A phenylalanine on one helix of the target, a DUF86 domain-containing protein from Bacteroidales, lies at the middle of this binding site, with other aromatic side chains and several charged ones around it. The binder is a helical minibinder of 70 residues.

Target sequence: MYDLELIMNGLRNIEKSLLHILDRTSWIETVDDFLKTPLGVDALDITAIRLMAVGEEIKKIEKLSKGELLSQYSEIEWKNIMGFRDFIAHAYFYIDAAVVFDTVQNNIHPLLATIQQIIADLQEYDKE

Starting binder sequence: SRVRALLEGLSDEQVQEFAELMAEEHPEIFEDAEESGVTPEELADVMLAASAQYREGIEQKAAEFRRAHQ

This is the structural model for those sequences.
């Protein structure tokens, strides 16, 4: 049995960060919205910081679960998210804003839904 | 994979060799990946997707690598 409380805390932190990204980017409709105003650049920076934090928490959950939890949810490319964290941490100024925009538009909601499903599944397991 | 598309026609061993060369050129980025089991090929794919500047450099190196191994 893995330390479910630590894993659950990590999942909740990921959930909060994804919701934060969605809240701060709700007005972003084009790549240029990230680039042409100080408020847009702030949203880009917040998104990048939160994506890095999410990738770090995923790495921690993988270690705590010995790779046996997240592999059950193969609809998410977990290694791509962890790799993006590694890239952001060392090459932030070289990230294409278009890639961040695509991530916000297409990848945050599926990841959030999966995180919420994992939380629900673990709560059901814990009741048994 | 993006890396494999750049190295079309080369063997799996040659693709692995190229990915390891990219790891040697960007040790800070690849050092963190080892802890979580992200492979050199997987991280190189992220770099290709995330940045035009890194993509251009990797594409140039891939072309040179292909010429040396054809």
């Amino acid at each position: 049995m893995y330390d479910l409380e630590l894993i659950m805390n990590g999942l909740r932190n990921i959930e909060k960060s994804l919701l934060h990204i969605l809240d701060r980017t709700s007005w972003i409709e084009t790549v240029d919205d990230f680039l042409k105003t100080p408020l847009g650049v702030d949203a880009l920076d917040i998104t990048a910081i939160r994506l890095m934090a999410v990738g770090e928490e995923i790495k921690k959950i993988e270690k705590l679960s010995k790779g046996e939890l997240l592999s059950q949810y193969s609809e998410i490319e977990w290694k791509n998210i962890m790799g993006f964290r590694d890239f952001i941490a060392h090459a932030y100024f070289y990230i294409d804003a278009a890639v961040v925009f695509d991530t916000v538009q297409n990848n945050i909601h599926p990841l959030l839904a999966t995180i919420q499903q994992i939380i629900a599944d673990l709560q059901e397991y814990d009741k048994e | 994979s993006r890396v494999r598309a750049l190295l079309e026609g080369l063997s799996d061993e040659q693709v692995q060799e190229f990915a390891e060369l990219m790891a040697e050129e960007h040790p800070e980025i690849f050092e963190d990946a080892e802890e979580s089991g992200v492979t050199p090929e997987e991280l190189a794919d992220v770099m290709l997707a995330a940045s035009a500047q890194y993509r251009e450099g990797i594409e140039q190196k891939a072309a040179e690598f292909r010429r040396a191994h054809q």

That phenylalanine is the target's Phe87. The binder's fourth helix lies across it and the neighbouring Gly83 and Phe84, its third helix meets target Lys59, Arg85 and His90, and its fifth reaches target Tyr94 and Asp96. All structures and binding effects here are computed, and only experiments could confirm them. Each variant is made from, and compared with, the best design so far, called the parent.

Is the binder worse than its parent after Ser51→Asn?

Prediction: Yes, it binds far worse. Binder Ser51 sits in the loop between the fourth and fifth helices, resting against target Phe87 and Tyr94 and hydrogen bonding to the Tyr94 backbone. The variant cannot be placed reliably on the target, so its contacts are unknown. Asparagine may be too large for this turn.

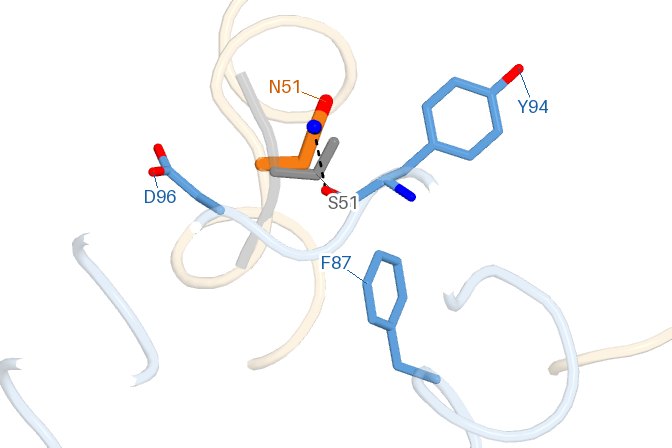
Ser51→Asn, with the old side chain in gray, the new one in orange, and target Phe87, Tyr94 and Asp96 in blue. The close-ups each come from a single predicted structure, whose polar contacts are dashed; only those that persist from model to model count as bonds in the text.

How does binding shift, if at all, with Leu43→Met?

Prediction: It shifts sharply upward. In the binder's fourth helix, leucine touches target Gly83 and Asp86, whereas methionine touches Gly83 and Phe87. Binder Ile29 gives up its own contact with Phe87. The longer, unbranched side chain probably lies well over the glycine while reaching the aromatic ring. This variant becomes the parent.

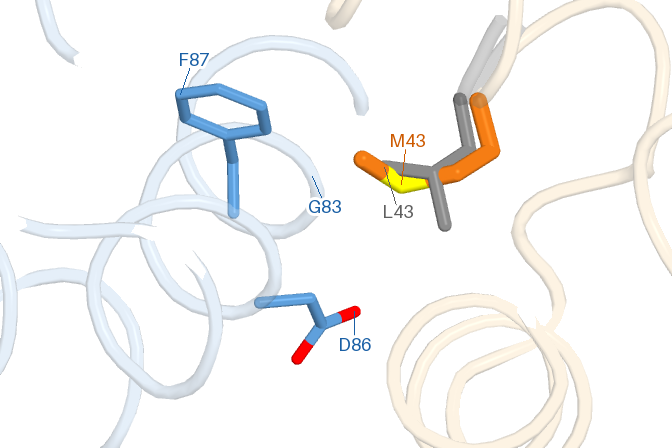
Leu43→Met beside target Gly83, Asp86 and Phe87.

Is Ala44→Leu tolerated without loss of affinity?

Prediction: Yes, and affinity even improves. Neither residue at this fourth-helix position keeps a lasting contact with the target, so the contacts do not explain the gain. Better packing within the binder is one possibility. Leu44 is carried forward.

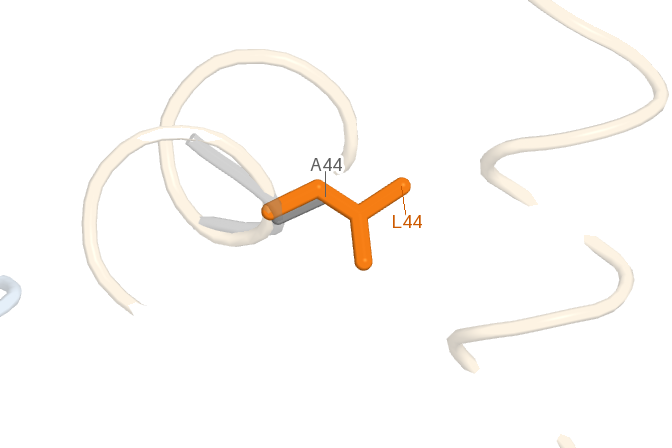
Ala44→Leu, with no target residue near enough to draw.

If we introduce Glu28→Val, should we expect the binder to improve?

Prediction: No, expect a decline. Both residues lean on target His90 from the binder's third helix, but the variant loses a backbone hydrogen bond between binder Asp32 and target Lys59. Valine branches close to the backbone and suits helices poorly, which may disturb this segment. Glu28 stays.

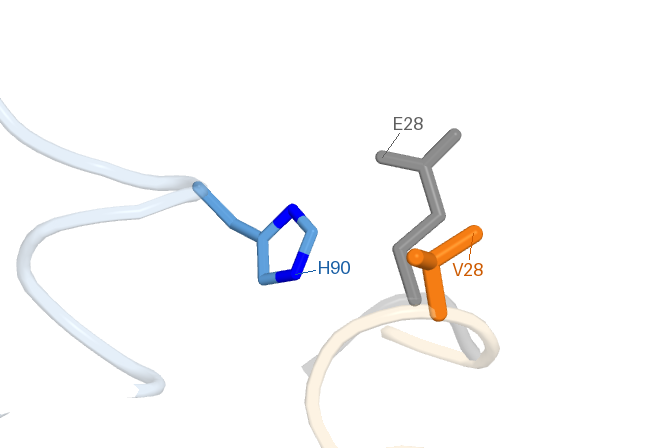
Glu28→Val next to target His90.

Does Asp32→Tyr/Ser36→Arg make a worse binder than the parent?

Prediction: Yes, a much worse one. In the parent's third helix, Asp32 forms a salt bridge with target Arg85, a hydrogen bond with His90 and a backbone hydrogen bond with Lys59, while lying against Asp86. Binder Ser36 also hydrogen bonds to Lys59. No dependable bound arrangement emerges for the variant. Removing an acid and adding bulk and positive charge near basic target residues could be responsible, though the effects of the two mutations cannot be separated here.

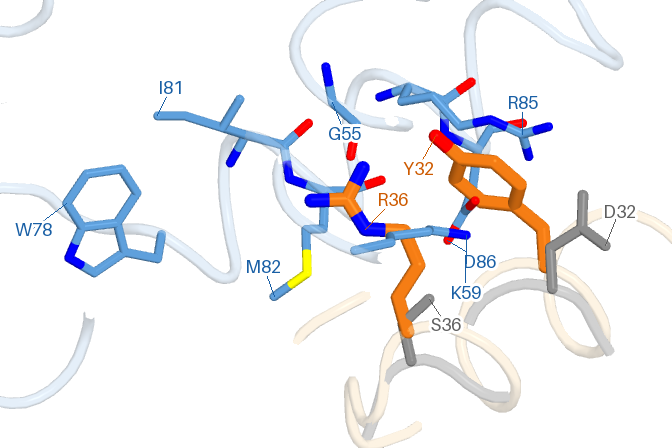
Asp32→Tyr/Ser36→Arg laid onto the parent's pose, among target residues including Lys59, Met82, Arg85 and Asp86.

What shift in binding, if any, comes with Tyr54→Phe?

Prediction: Essentially none. Either ring, projecting from the binder's fifth helix, nestles against target Phe87, Ala91 and Tyr94. The tyrosine hydroxyl therefore appears dispensable. The parent keeps Tyr54.

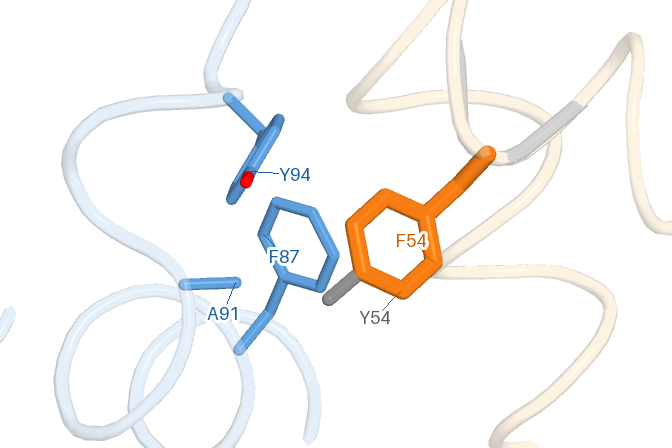
Tyr54→Phe with target Phe87, Ala91 and Tyr94.

Can the binder take Glu8→Ala without losing affinity?

Prediction: Yes, with affinity about unchanged. Position 8 lies in a binder loop where neither residue engages the target steadily, so the charge seems to matter little. The mutation is not kept.

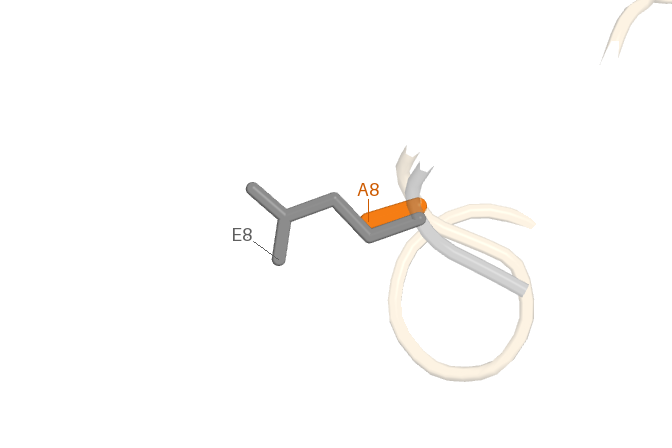
Glu8→Ala, with no target residue within drawing range.

Should we expect an improvement from Asp32→Leu?

Prediction: No, expect a steep decline. Leucine still touches target Asp86 but loses the salt bridge to Arg85 and the hydrogen bonds to His90 and Lys59. Binder Ala33 and Met43 also lose contacts with Asp86, although binder Ser36 gains a hydrogen bond to it. An aspartate so near a target acid might look like a liability, yet its polar partners apparently outweigh the repulsion. Asp32 stays.

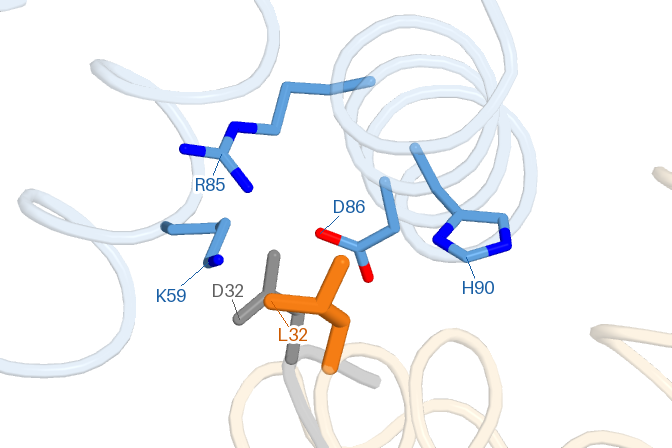
Asp32→Leu amid target Lys59, Arg85, Asp86 and His90.

Is binding worse than the parent's after Ser51→Pro?

Prediction: Yes, far worse. The variant has no trustworthy modelled position on the target. Proline lacks serine's ability to donate a hydrogen bond to the backbone of target Tyr94, and its ring restricts the shape of the binder's loop. Either could account for the loss.

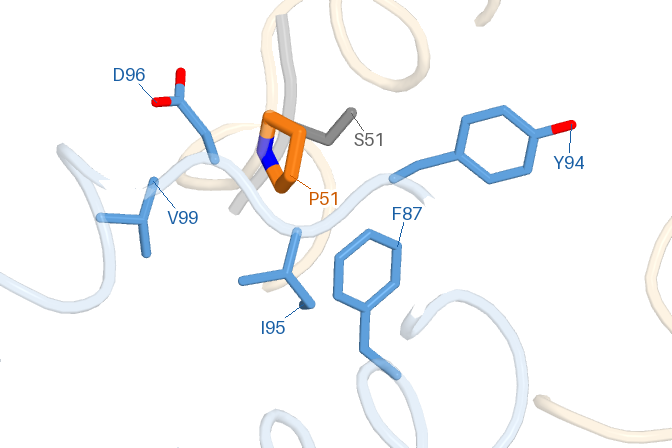
Ser51→Pro near target Phe87, Tyr94, Ile95, Asp96 and Val99.

How does binding move, if at all, with Ala49→Trp/Tyr54→Phe?

Prediction: It moves upward. Ala49, in the binder's fourth helix, only grazes target Val99, whereas tryptophan settles against both Phe84 and Val99. Binder Phe54 keeps the contacts that tyrosine makes. Elsewhere, binder Val38 gains contact with target Met82, and binder Arg55 forms a salt bridge with target Asp96. Since Tyr54→Phe alone is neutral in the same parent, the gain probably comes from tryptophan covering more hydrophobic surface. Both mutations pass into the new parent.

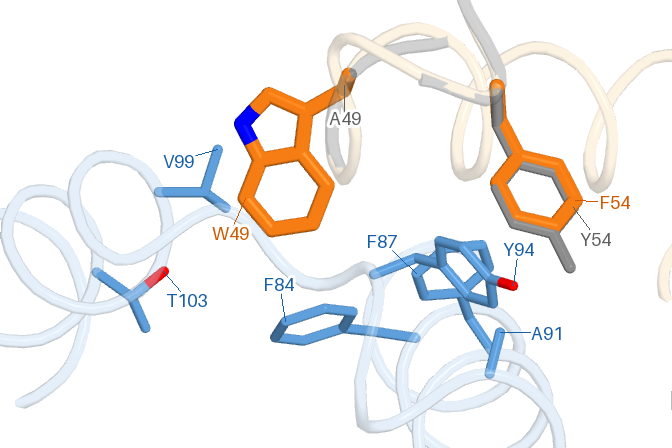
Ala49→Trp/Tyr54→Phe with target Phe84, Phe87, Ala91, Tyr94, Val99 and Thr103.

Is Glu56→Gln tolerated with no drop in affinity?

Prediction: Yes, affinity stays about level. Neither side chain at this fifth-helix position holds on to the target. The links from binder Asp32, Val38 and Arg55 to target Lys59, Met82 and Asp96, respectively, drop out, suggesting that these particular contacts are not decisive. The parent is unchanged.

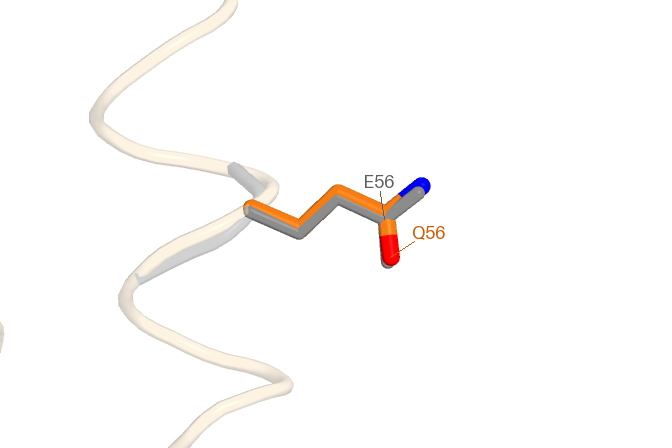
Glu56→Gln, with no target residue close enough to show.

If we introduce Glu28→Ser/Phe54→Tyr, should the binder improve?

Prediction: No, expect no meaningful change. Serine still touches target His90, and tyrosine meets target Phe87, Ala91 and Tyr94 as phenylalanine does, while binder Val38 parts from target Met82. Binder position 28 thus seems not to need its charge, which fits the idea that valine's trouble is its shape. Neither mutation is kept.

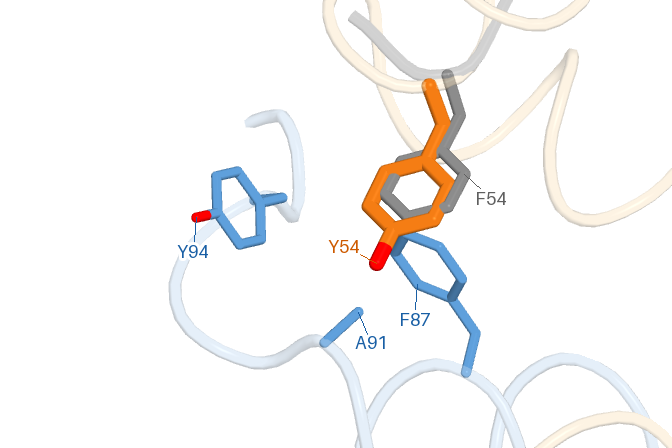
Phe54→Tyr against target Phe87, Ala91 and Tyr94.

Does Gln16→Glu leave the binder worse than its parent?

Prediction: No, it binds about the same. This position in the binder's second helix has no persistent target partner before or after, so the added negative charge presumably goes unfelt. Gln16 stays.

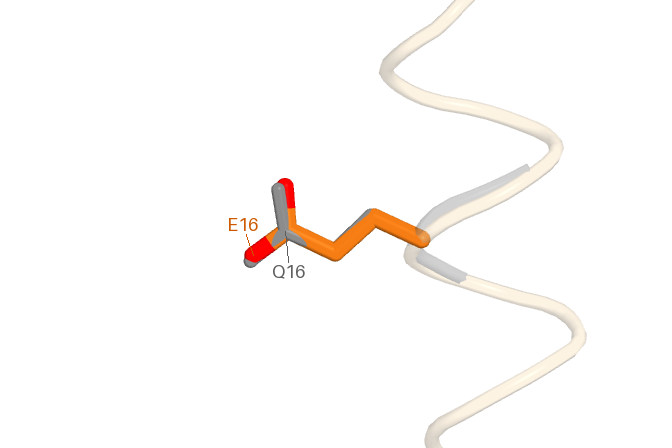
Gln16→Glu, too far from any target residue for one to be drawn.

Which way does binding shift, if either, with Ala5→Glu?

Prediction: It does not shift appreciably. Neither residue makes a stable target contact from the binder's first helix. The contact between binder Val38 and target Met82 disappears, again without evident cost. The parent keeps Ala5.

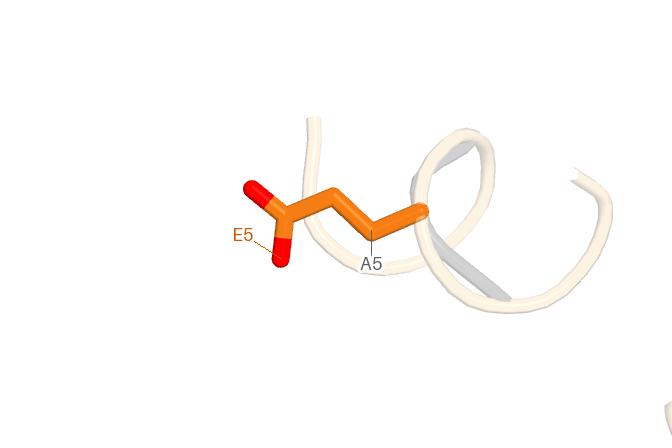
Ala5→Glu, with no target residue near enough to appear.

Is Phe54→Glu tolerated without loss of affinity?

Prediction: No, affinity is lost. Glutamate still reaches target Phe87 but lets go of Ala91 and Tyr94. Binder Val38 and Glu42 also stop packing against target Met82 and Lys79, respectively. With phenylalanine and tyrosine interchangeable here, this largely nonpolar patch appears to want a broad ring, for which a carboxylate is a poor substitute.

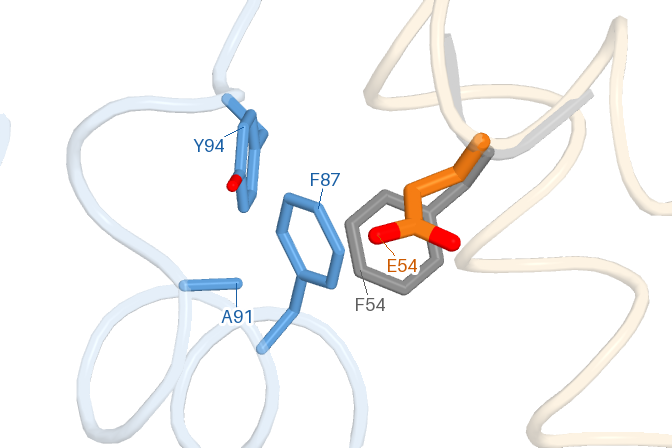
Phe54→Glu facing target Phe87, Ala91 and Tyr94.

Should we expect Glu28→Asn/Met43→Lys to improve the binder?

Prediction: No, expect a large decline. Lysine makes a salt bridge with target Asp86 but abandons methionine's contacts with Gly83 and Phe87. Asparagine stays against target His90 and adds a backbone hydrogen bond to it. Binder Ile29 moves from target His90 to Phe87, and binder Asp32 and Ala33 lose backbone hydrogen bonds to the target. Trading nonpolar packing for a charge at position 43 is a plausible cause, but neither mutation is tested alone.

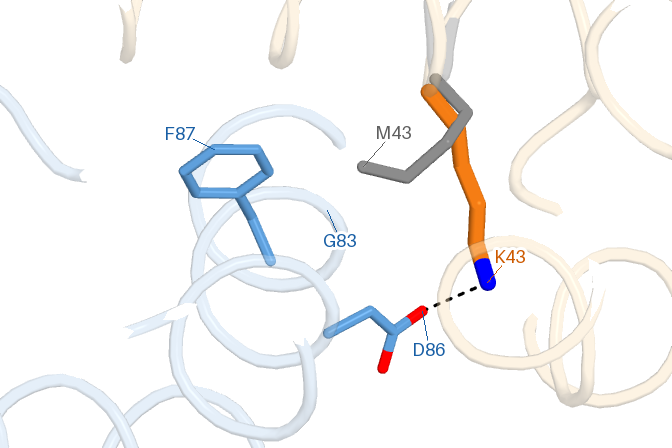
Met43→Lys alongside target Gly83, Asp86 and Phe87.

Does Ser51→Asn, made in the parent that now carries Met43, Leu44, Trp49 and Phe54, give a worse binder?

Prediction: Yes, it binds far worse. This time the complex can be modelled, and asparagine keeps both the contact with target Tyr94 and the hydrogen bond to its backbone, but leaves Phe87. Binder Met47 also loses Phe87, binder Gln53 loses Tyr94, and the backbones of binder Ala50 and target Asp96 no longer hydrogen bond. The larger side chain seems to preserve its own bond by pushing its neighbours out of place.

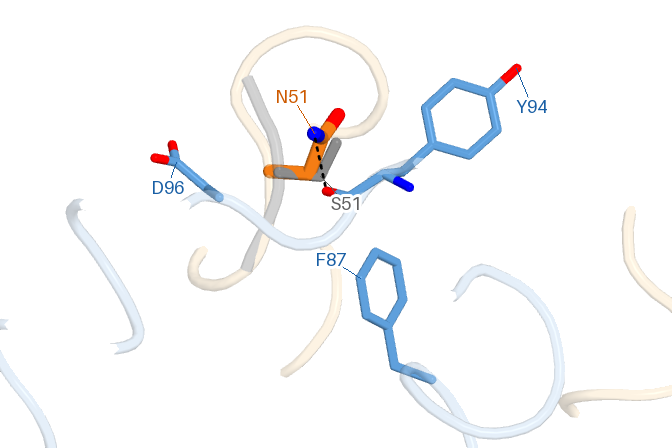
Ser51→Asn with target Phe87, Tyr94 and Asp96.

The best design overall carries Leu43→Met/Ala44→Leu/Ala49→Trp/Tyr54→Phe. Its interface is modelled with confidence, and it is predicted to bind far better than the starting design.

Final binder sequence: SRVRALLEGLSDEQVQEFAELMAEEHPEIFEDAEESGVTPEEMLDVMLWASAQFREGIEQKAAEFRRAHQ

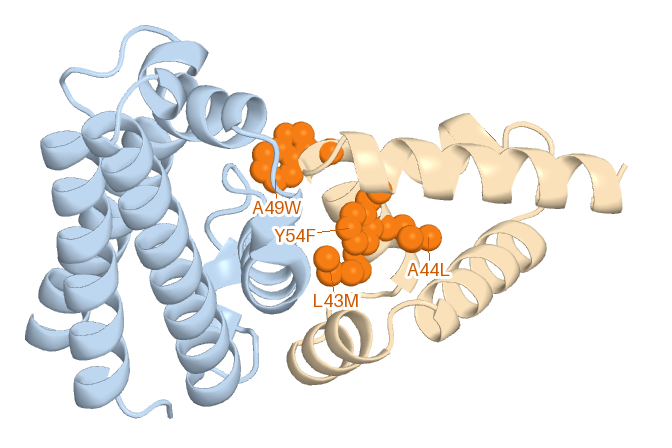
The whole final complex, with the target in pale blue, the binder in pale orange and the side chains that differ from the start as orange spheres.

Against this target, the predictions favor a binder that covers Gly83, Phe84, Phe87, Ala91, Tyr94 and Val99 with well-fitted nonpolar side chains. On the binder, that means a flexible methionine at 43, a large aromatic such as tryptophan at 49, and phenylalanine or tyrosine at 54, supported by Val46, Met47 and Ala50. Leucine is also favored at 44, for reasons the contacts do not reveal.

The predictions equally favor keeping two polar binder residues: Asp32, which engages target Arg85 and His90, and the small Ser51, which bonds to the backbone of target Tyr94. They are largely indifferent to the mutations tried at binder positions 5, 8, 16 and 56. They disfavor asparagine or proline at 51, leucine at 32, glutamate at 54 and valine at 28, as well as the pairs Asp32→Tyr/Ser36→Arg and Glu28→Asn/Met43→Lys.